# Helix by Helix Against a STAS/SEC14 Domain

The target is a STAS/SEC14 domain-containing protein from Verrucomicrobiota, and the binder is a 78-residue minibinder. The structures here, and every verdict of better or worse, come from computation; nobody has measured binding.

Target sequence: MPFEYSWEERGFYCRFWGEVPEWEIKAKNVNFSNDPRCDDCLYQILDGTDIDAFILPAQGITKIASNDIGMCAYLKSLSVVLVGTKPEVRDVFQQYVSTCLRMNITWKFHICETLEQARKWLKQQEKVRSREKNPNANSKLENRT

Starting design: MLTEEEQEKISKEALEKLSDIFDSMEELVEQGDEYPVQKFEDAFYELAKKLPPKLKSKMIEKAGEIAEEGYIAYEESQ

The predicted pose of the binder on its target:
Amino acid sequence: MPFEYSWEERGFYCRFWGEVPEWEIKAKNVNFSNDPRCDDCLYQILDGTDIDAFILPAQGITKIASNDIGMCAYLKSLSVVLVGTKPEVRDVFQQYVSTCLRMNITWKFHICETLEQARKWLKQQEKVRSREKNPNANSKLENRT
Amino acid sequence: MLTEEEQEKISKEALEKLSDIFDSMEELVEQGDEYPVQKFEDAFYELAKKLPPKLKSKMIEKAGEIAEEGYIAYEESQ
């Protein structure tokens, strides 16, 4: 079952469905890193709304999470939101996220049930980045007399 | 401008340094180092950003394979 993806102005959207084997996840990673647009990418959406199951080998979560260290060494700042309609899919996402955090991957993760929730979280992340980019705006608000 | 051969040589050298870090993973964890690749990340980033997209992707992919092999071996040794 192939996956599909598209580049957004500031992000990368990827959709998986049905039964998702490890090789599709690795192929997605190659498609992301092989495009120069990844250099300016602020977020990834892993849209698993229609995922039924993951087909992973033994230690599959460790393999997937540790493989992301390669991309993380290059792109230290990334917001990753994972959408799963089924609880068992979100359980796999949680295992992946927990494993990444234990490995000190520096990305920000969020797991949610719908694409609408994912977009809302990304909008909140954009507000945080705007405050960090413009610290003088916050100082001017604080320094009014 | 780097030739294809020079790019491959530089990529190989960077990946060998990364492999050395992950070969030392048990020692680094015992010393309290929780992110072994961090000692290499700045050099890796500076090299990778100079490469054409396909060679950059190959380097990132190989770095991920090295990290994967290191963590699997570490977990099996525990």

The starting design sat on the target mainly through its second and third helices. On helix 2, binder Val37, Phe44 and Tyr45 lay against target Ile69, Ala73 and Tyr74, while binder Glu41 and Asp42 approached target Lys76, with Asp42 forming a salt bridge. Just before that helix, binder Tyr35 touched target Met103 and Asn104. On helix 3, binder Lys56 paired with target Asp39, Ser57 hydrogen-bonded to target Ser33, and Ile60 nestled among target Ser33, Gly70, Met71 and Tyr74. Further along, binder Ala67, Tyr71 and Ile72 covered target Ile69, Ser66, Thr62 and Lys63. It was an interface of greasy patches framed by charged and polar contacts.

Each candidate below changed the best design so far, called the reference.

## Glu41 to Lys, Ile60 to Val, Glu76 to Phe

The first candidate changed Glu41 to Lys, Ile60 to Val and Glu76 to Phe, and was predicted to bind far worse. The starting design remained the reference. In it, Glu41 lay against target Ala73 and Lys76, Ile60 filled its pocket, and Glu76 only came near target Gln59. The candidate's modelled pose was too uncertain to read contacts from. One plausible factor is charge, since Lys41 would bring a positive group towards target Lys76, but the three changes cannot be separated.

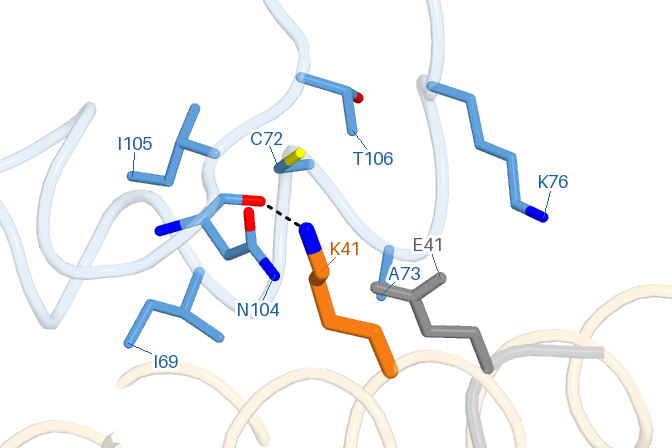
Glu41 to Lys on the binder, old side chain in gray and new one in orange, with target residues including Ala73 and Lys76 in blue. Only one of the repeated predictions is pictured each time, with dashes for its possible hydrogen bonds; some don't hold up in repeat predictions, and the text doesn't count them.

## Lys54 to Glu, Ile72 to Lys

This candidate changed Lys54 to Glu and Ile72 to Lys. The changes were predicted to destabilize the complex severely, so the reference stayed put. Lys54 had only a marginal approach to target Asn34, whereas Ile72 rested on target Gln59, Thr62 and Lys63. Again the model offered no pose reliable enough to show new contacts. Lys72 would replace a greasy side chain with a positive one near target Lys63, a likely but unproven contributor.

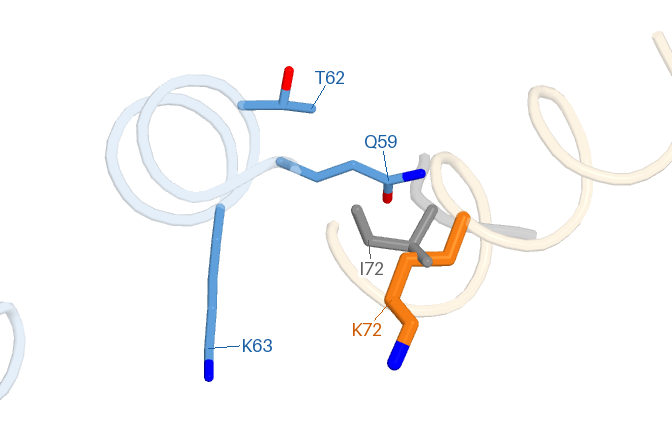
Ile72 to Lys on the binder, beside target Gln59, Thr62 and Lys63.

## Glu41 to Val, Phe44 to Tyr, Lys54 to Arg

With Glu41 changed to Val, Phe44 to Tyr and Lys54 to Arg, the modelled interaction got far weaker, and the reference was kept. Val41 touched target Cys72 instead of Ala73 and Lys76. Tyr44 actually gained neighbors, adding target Gly70 and Tyr74 to Ala73, and Arg54 stayed at the margin near target Asn34. Elsewhere, binder Glu68 lost its salt bridge with target Lys26. Losing the acid at 41 may have hurt, though the result belongs to all three changes together.

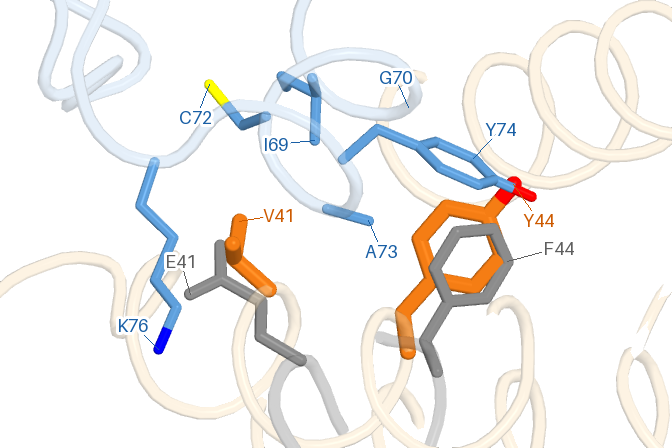
Phe44 to Tyr and Glu41 to Val on the binder, near target Gly70, Cys72, Ala73, Tyr74 and Lys76.

## Glu41 to Tyr, Lys56 to Arg

The next candidate carried Glu41 to Tyr and Lys56 to Arg. It was predicted to bind worse, and the reference did not change. Arg56 kept the salt bridge with target Asp39 and the contact with target Tyr74, and added hydrogen bonds to Tyr74 and to the backbone of target Ser33. Tyr41 moved onto target Cys72 and Ala73, giving up Lys76. Hydrogen bonds from binder Glu68 and Glu75 also disappeared. The loss of negative charge near Lys76 may outweigh the arginine's gains, but the pair was never split.

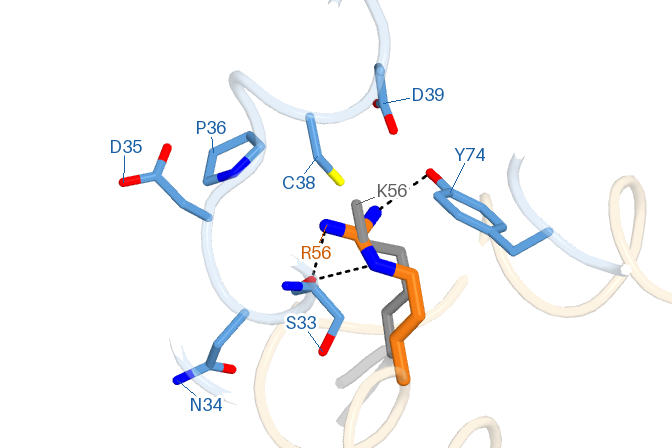
Lys56 to Arg on the binder, near target Ser33, Asp39 and Tyr74.

## Tyr35 to Asn, Lys54 to Glu

Here Tyr35 became Asn and Lys54 became Glu, and the complex was predicted to be far less stable. The reference held. Tyr35 had rested on target Met103 and Asn104; Asn35 found no lasting partner on the target. Glu54 stayed on the fringe near target Asn34, much as Lys54 had. Binder Val37 also lost target Ile69. A small polar side chain offers little to greasy Met103, which probably matters, although the charge reversal at 54 came along too.

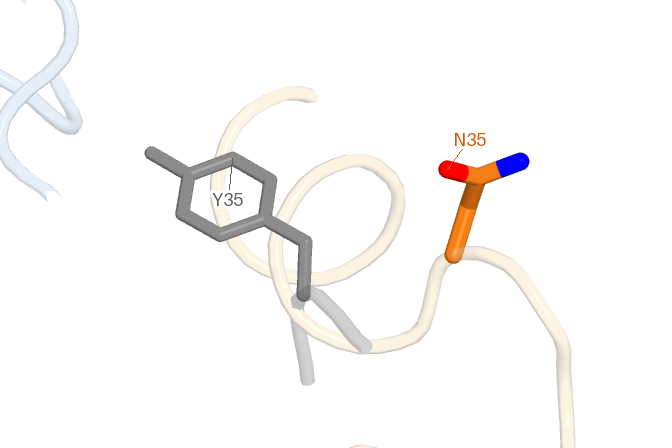
Tyr35 to Asn on the binder, with the old binder laid onto the new pose and no target residue close enough to be drawn.

## Ala67 to Lys, Glu76 to Asn

Changing Ala67 to Lys and Glu76 to Asn was predicted to make binding far worse, leaving the reference as it was. Lys67 still touched target Ile69, as Ala67 had, while Asn76 lost the slight approach to target Gln59. Binder Glu68 lost its salt bridge with target Lys26. A likely problem is the long, charged lysine set against greasy Ile69, with the caveat that two changes were made.

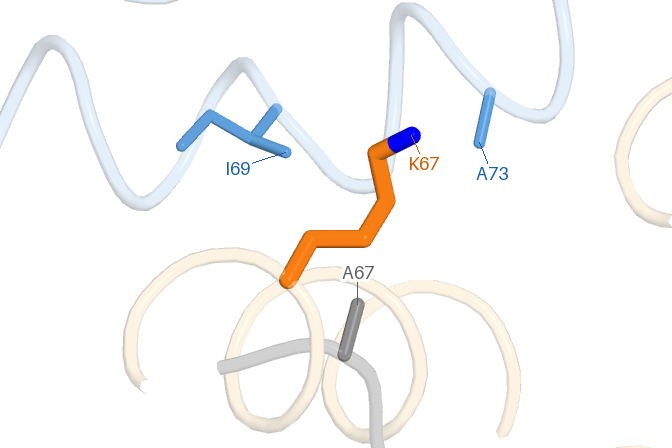
Ala67 to Lys on the binder, with the old binder laid onto the new pose, near target Ile69 and Ala73.

## Tyr45 to Met

A single change, Tyr45 to Met, was predicted to destabilize the complex by a large margin, so the reference stood. Met45 still lay on target Tyr74, just as Tyr45 had, and the only listed loss was binder Val37's contact with target Ile69. The contacts alone barely account for so large a drop. Methionine does lack the aromatic ring that tyrosine could offer to Tyr74, which may be part of the answer.

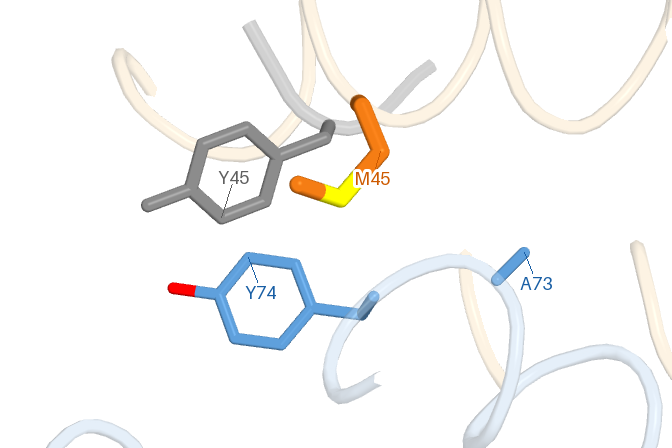
Tyr45 to Met on the binder, near target Ala73 and Tyr74.

## Ile60 to Leu

Ile60 to Leu, also made alone, left the candidate with far weaker predicted binding, and the reference was retained. Ile60 had touched target Ser33, Gly70, Met71 and Tyr74; Leu60 kept only Gly70 and Met71. Binder Tyr45 lost target Tyr74 as well. Leucine is as greasy as isoleucine but branches differently, so shape rather than polarity is the probable issue.

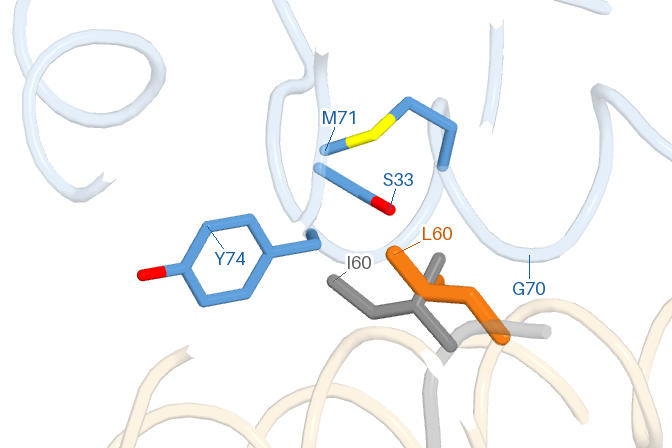
Ile60 to Leu on the binder, near target Ser33, Gly70, Met71 and Tyr74.

## Glu34 to Thr, Tyr35 to Trp, Ala67 to Gln

This candidate combined Glu34 to Thr, Tyr35 to Trp and Ala67 to Gln. It was predicted to bind better and became the new reference. Trp35 touched target Ile69 and Met103, where Tyr35 had touched Met103 and Asn104. Gln67 kept Ile69 and added target Ser66, while Thr34 lost Glu34's faint approach to Met103 and Asn104. Nearby, binder Gln38 gained a hydrogen bond to the backbone of Met103. Tryptophan's larger aromatic surface suits this greasy patch, but the gain is shared among three changes.

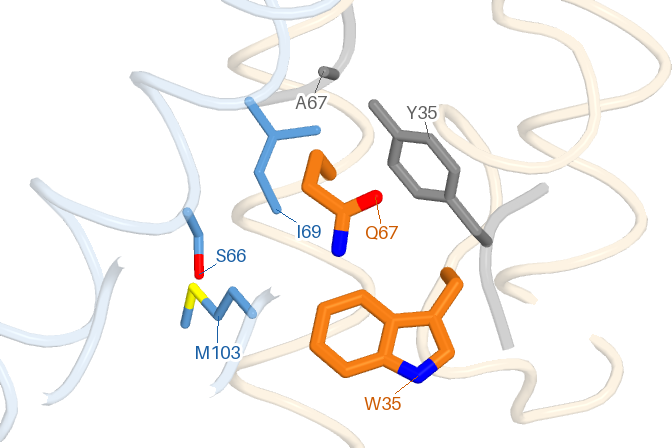
Tyr35 to Trp and Ala67 to Gln on the binder, with the old binder laid onto the new pose, near target Ser66, Ile69 and Met103.

## Glu65 to Asp, Gln67 to Ala

Starting from that design, Glu65 was changed to Asp and Gln67 returned to Ala. The modelled interaction got stronger, and this candidate became the reference. Asp65 formed a hydrogen bond with target Asn67, which Glu65 had only neared. Ala67 kept target Ile69 but gave up Ser66, which binder Tyr71 now touched instead. The shorter acid may fit better beside Asn67, though the two changes were not tested apart.

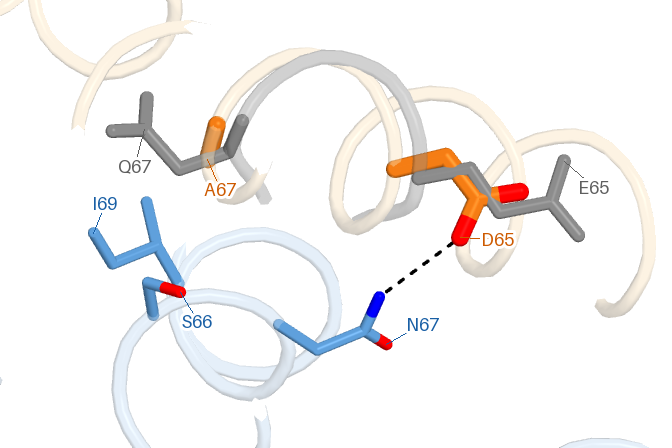
Gln67 to Ala and Glu65 to Asp on the binder, near target Ser66, Asn67 and Ile69.

## Asp42 to Trp, Ala48 to Leu, Tyr71 to Leu

Asp42 to Trp, Ala48 to Leu and Tyr71 to Leu together were predicted to bind far worse, so the reference was unchanged. Trp42 had no steady target contact, and Asp42's salt bridge with target Lys76 was gone. Leu48 stayed on target Tyr74. Leu71 kept target Thr62 and Met103 but lost Ser66 and a hydrogen bond to target Arg102. Losing a charge pair is a reasonable suspect, but no one change can be singled out.

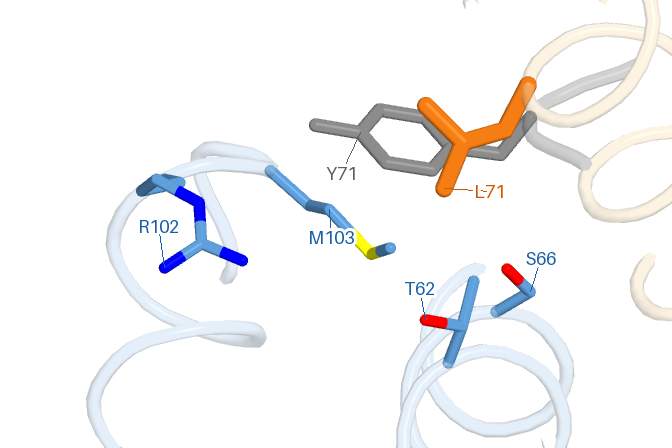
Tyr71 to Leu on the binder, near target Thr62, Ser66, Arg102 and Met103.

## Tyr71 to Trp

Made alone, Tyr71 to Trp was predicted to stabilize the complex, and this candidate became the reference. Trp71 held on to target Ser66 and Met103 while losing contact with Thr62 and the hydrogen bond to Arg102. Binder Glu75 picked up both a hydrogen bond and a contact with Thr62. The broader aromatic surface against Met103 may more than repay the lost hydrogen bond.

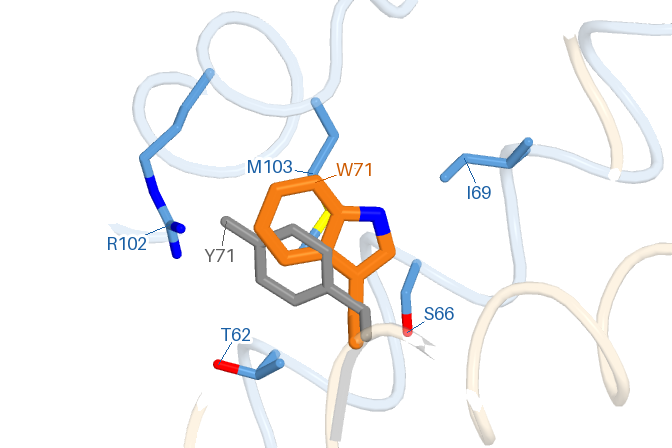
Tyr71 to Trp on the binder, near target Thr62, Ser66, Arg102 and Met103.

## Glu68 to Gln, Glu75 to Asp

With Glu68 changed to Gln and Glu75 to Asp, predicted binding was about the same, and the reference was kept. Gln68 still touched target Lys63 and swapped its hydrogen bond with target Asn67 for one to the backbone of Lys63. Asp75 retained the hydrogen bond to target Thr62 and the salt bridge with target Arg102. The key polar links were largely kept or replaced, consistent with the flat result.

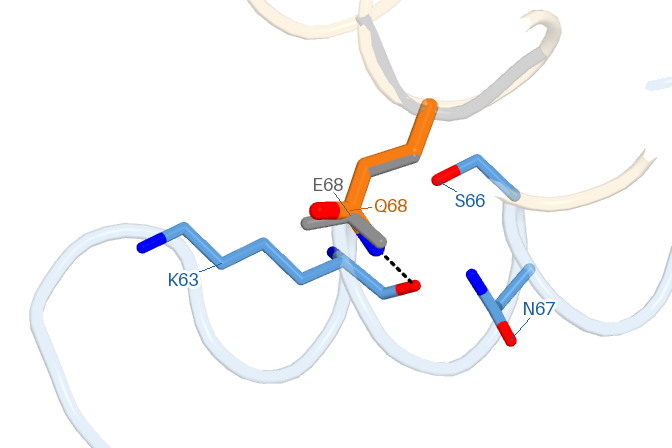
Glu68 to Gln on the binder, near target Lys63, Ser66 and Asn67.

## Phe44 to Met

Phe44 to Met, a lone change, was predicted to make binding far worse, and the reference remained. Met44 still rested on target Ala73, as Phe44 had; the one listed loss was binder Lys49's contact with target Tyr74. That is a thin explanation for a large effect. Loss of the flat aromatic ring is a possible cause.

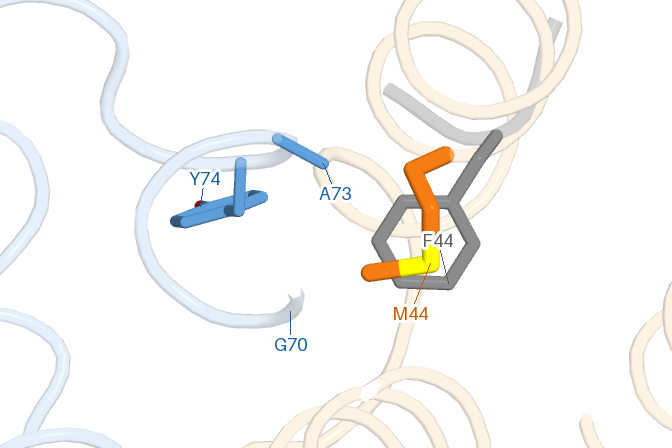
Phe44 to Met on the binder, near target Gly70, Ala73 and Tyr74.

## Val37 to Lys, Glu68 to Thr

The candidate with Val37 to Lys and Glu68 to Thr showed a weaker modelled interaction, and the reference stayed. Val37 had covered target Ile69; Lys37 only skirted target Asn104. Thr68 kept target Lys63 and hydrogen-bonded to target Ser66 and the backbone of Asn67. Meanwhile binder Trp35 lost Met103, and Gln38 lost its hydrogen bond to that residue's backbone. Trading a greasy side chain for a charged one beside Ile69 probably cost more than Thr68 returned.

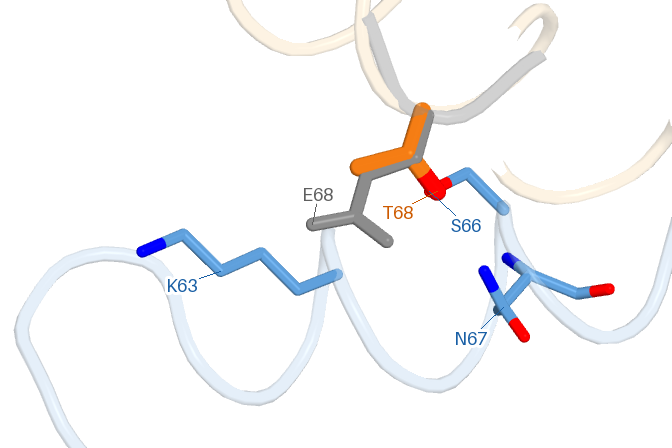
Glu68 to Thr on the binder, near target Lys63, Ser66 and Asn67.

## Glu41 to Asp

Glu41 to Asp by itself left predicted binding essentially level, so the reference was not replaced. Asp41 kept everything Glu41 had: contact with target Ala73 and Lys76, and a salt bridge with Lys76. The negative charge survived the shortening, which probably explains the small effect.

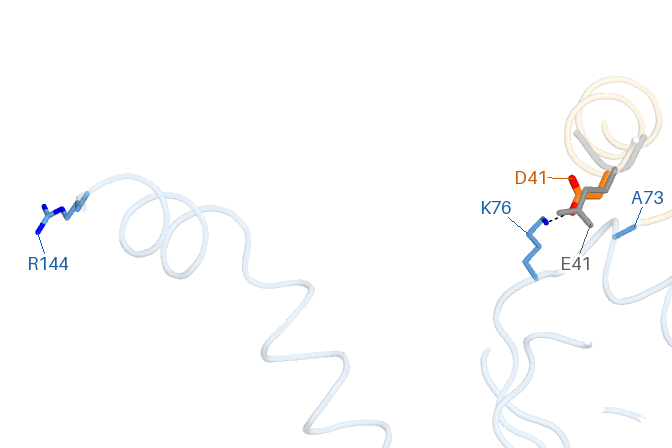
Glu41 to Asp on the binder, near target Ala73, Lys76 and Arg144.

## Pro53 to Asn, Asp65 to Ser

Pro53 to Asn and Asp65 to Ser were predicted to destabilize the complex strongly, and the reference stayed in place. Asn53 kept target Pro36 and even gained a hydrogen bond to the backbone of target Asn34. Ser65 only came close to target Asn67, losing Asp65's hydrogen bond. That loss may contribute, but the contacts do not fully explain the size of the drop.

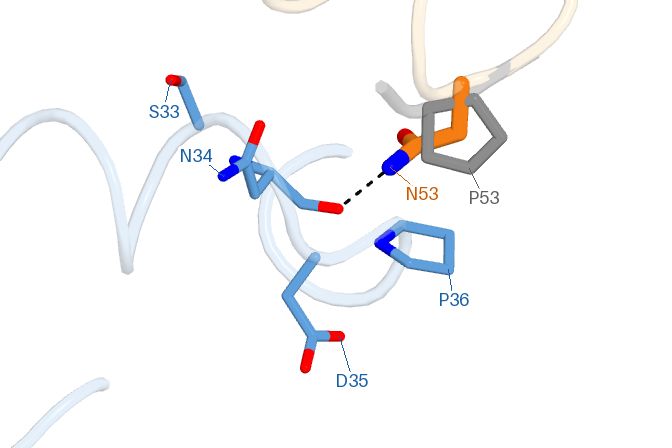
Pro53 to Asn on the binder, near target Ser33, Asn34, Asp35 and Pro36.

## The best design and what this target wants

The best design was therefore the Tyr71 to Trp candidate. It differs from the start by Glu34 to Thr, Tyr35 to Trp, Glu65 to Asp and Tyr71 to Trp, and is predicted to bind far better than the start.

Best design: MLTEEEQEKISKEALEKLSDIFDSMEELVEQGDTWPVQKFEDAFYELAKKLPPKLKSKMIEKAGDIAEEGWIAYEESQ

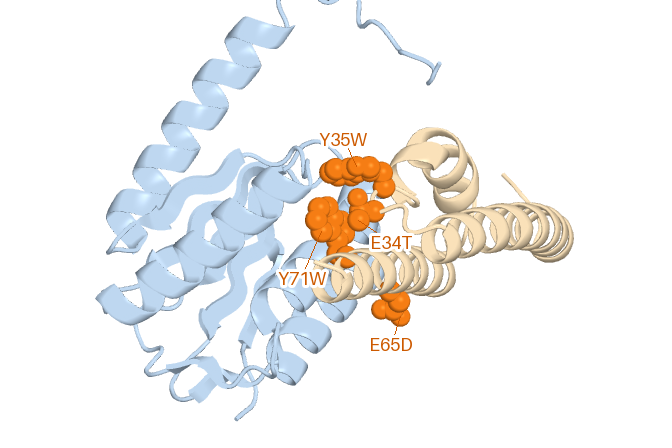
The whole complex, target in pale blue and binder in pale orange, with the side chains that differ from the start as orange spheres.

The predictions favor broad aromatic side chains at binder positions 35 and 71, against target Met103. The evidence is cleanest at 71, where Trp was tested alone; at 35 it came with other changes. Positions 44 and 45 favor their original Phe and Tyr near target Ala73 and Tyr74, since methionine alone was costly at either. Position 60 favors Ile: even Leu was a large setback.

Around this core, charge placement matters. Position 41 appears to want an acid facing target Lys76, with Asp and Glu about equal, and Asp42 probably helps there too. Asp65 seems useful beside target Asn67, while position 68 tolerated Gln alongside a change at 75. Greasy side chains look preferable at 37 and 72, and small Ala serves well at 67 over target Ile69.

What to avoid, on this evidence, is lysine at 37, 41, 67 or 72, though each was tested only in combination. New contacts are no guarantee either: several candidates gained hydrogen bonds and were still predicted to bind worse.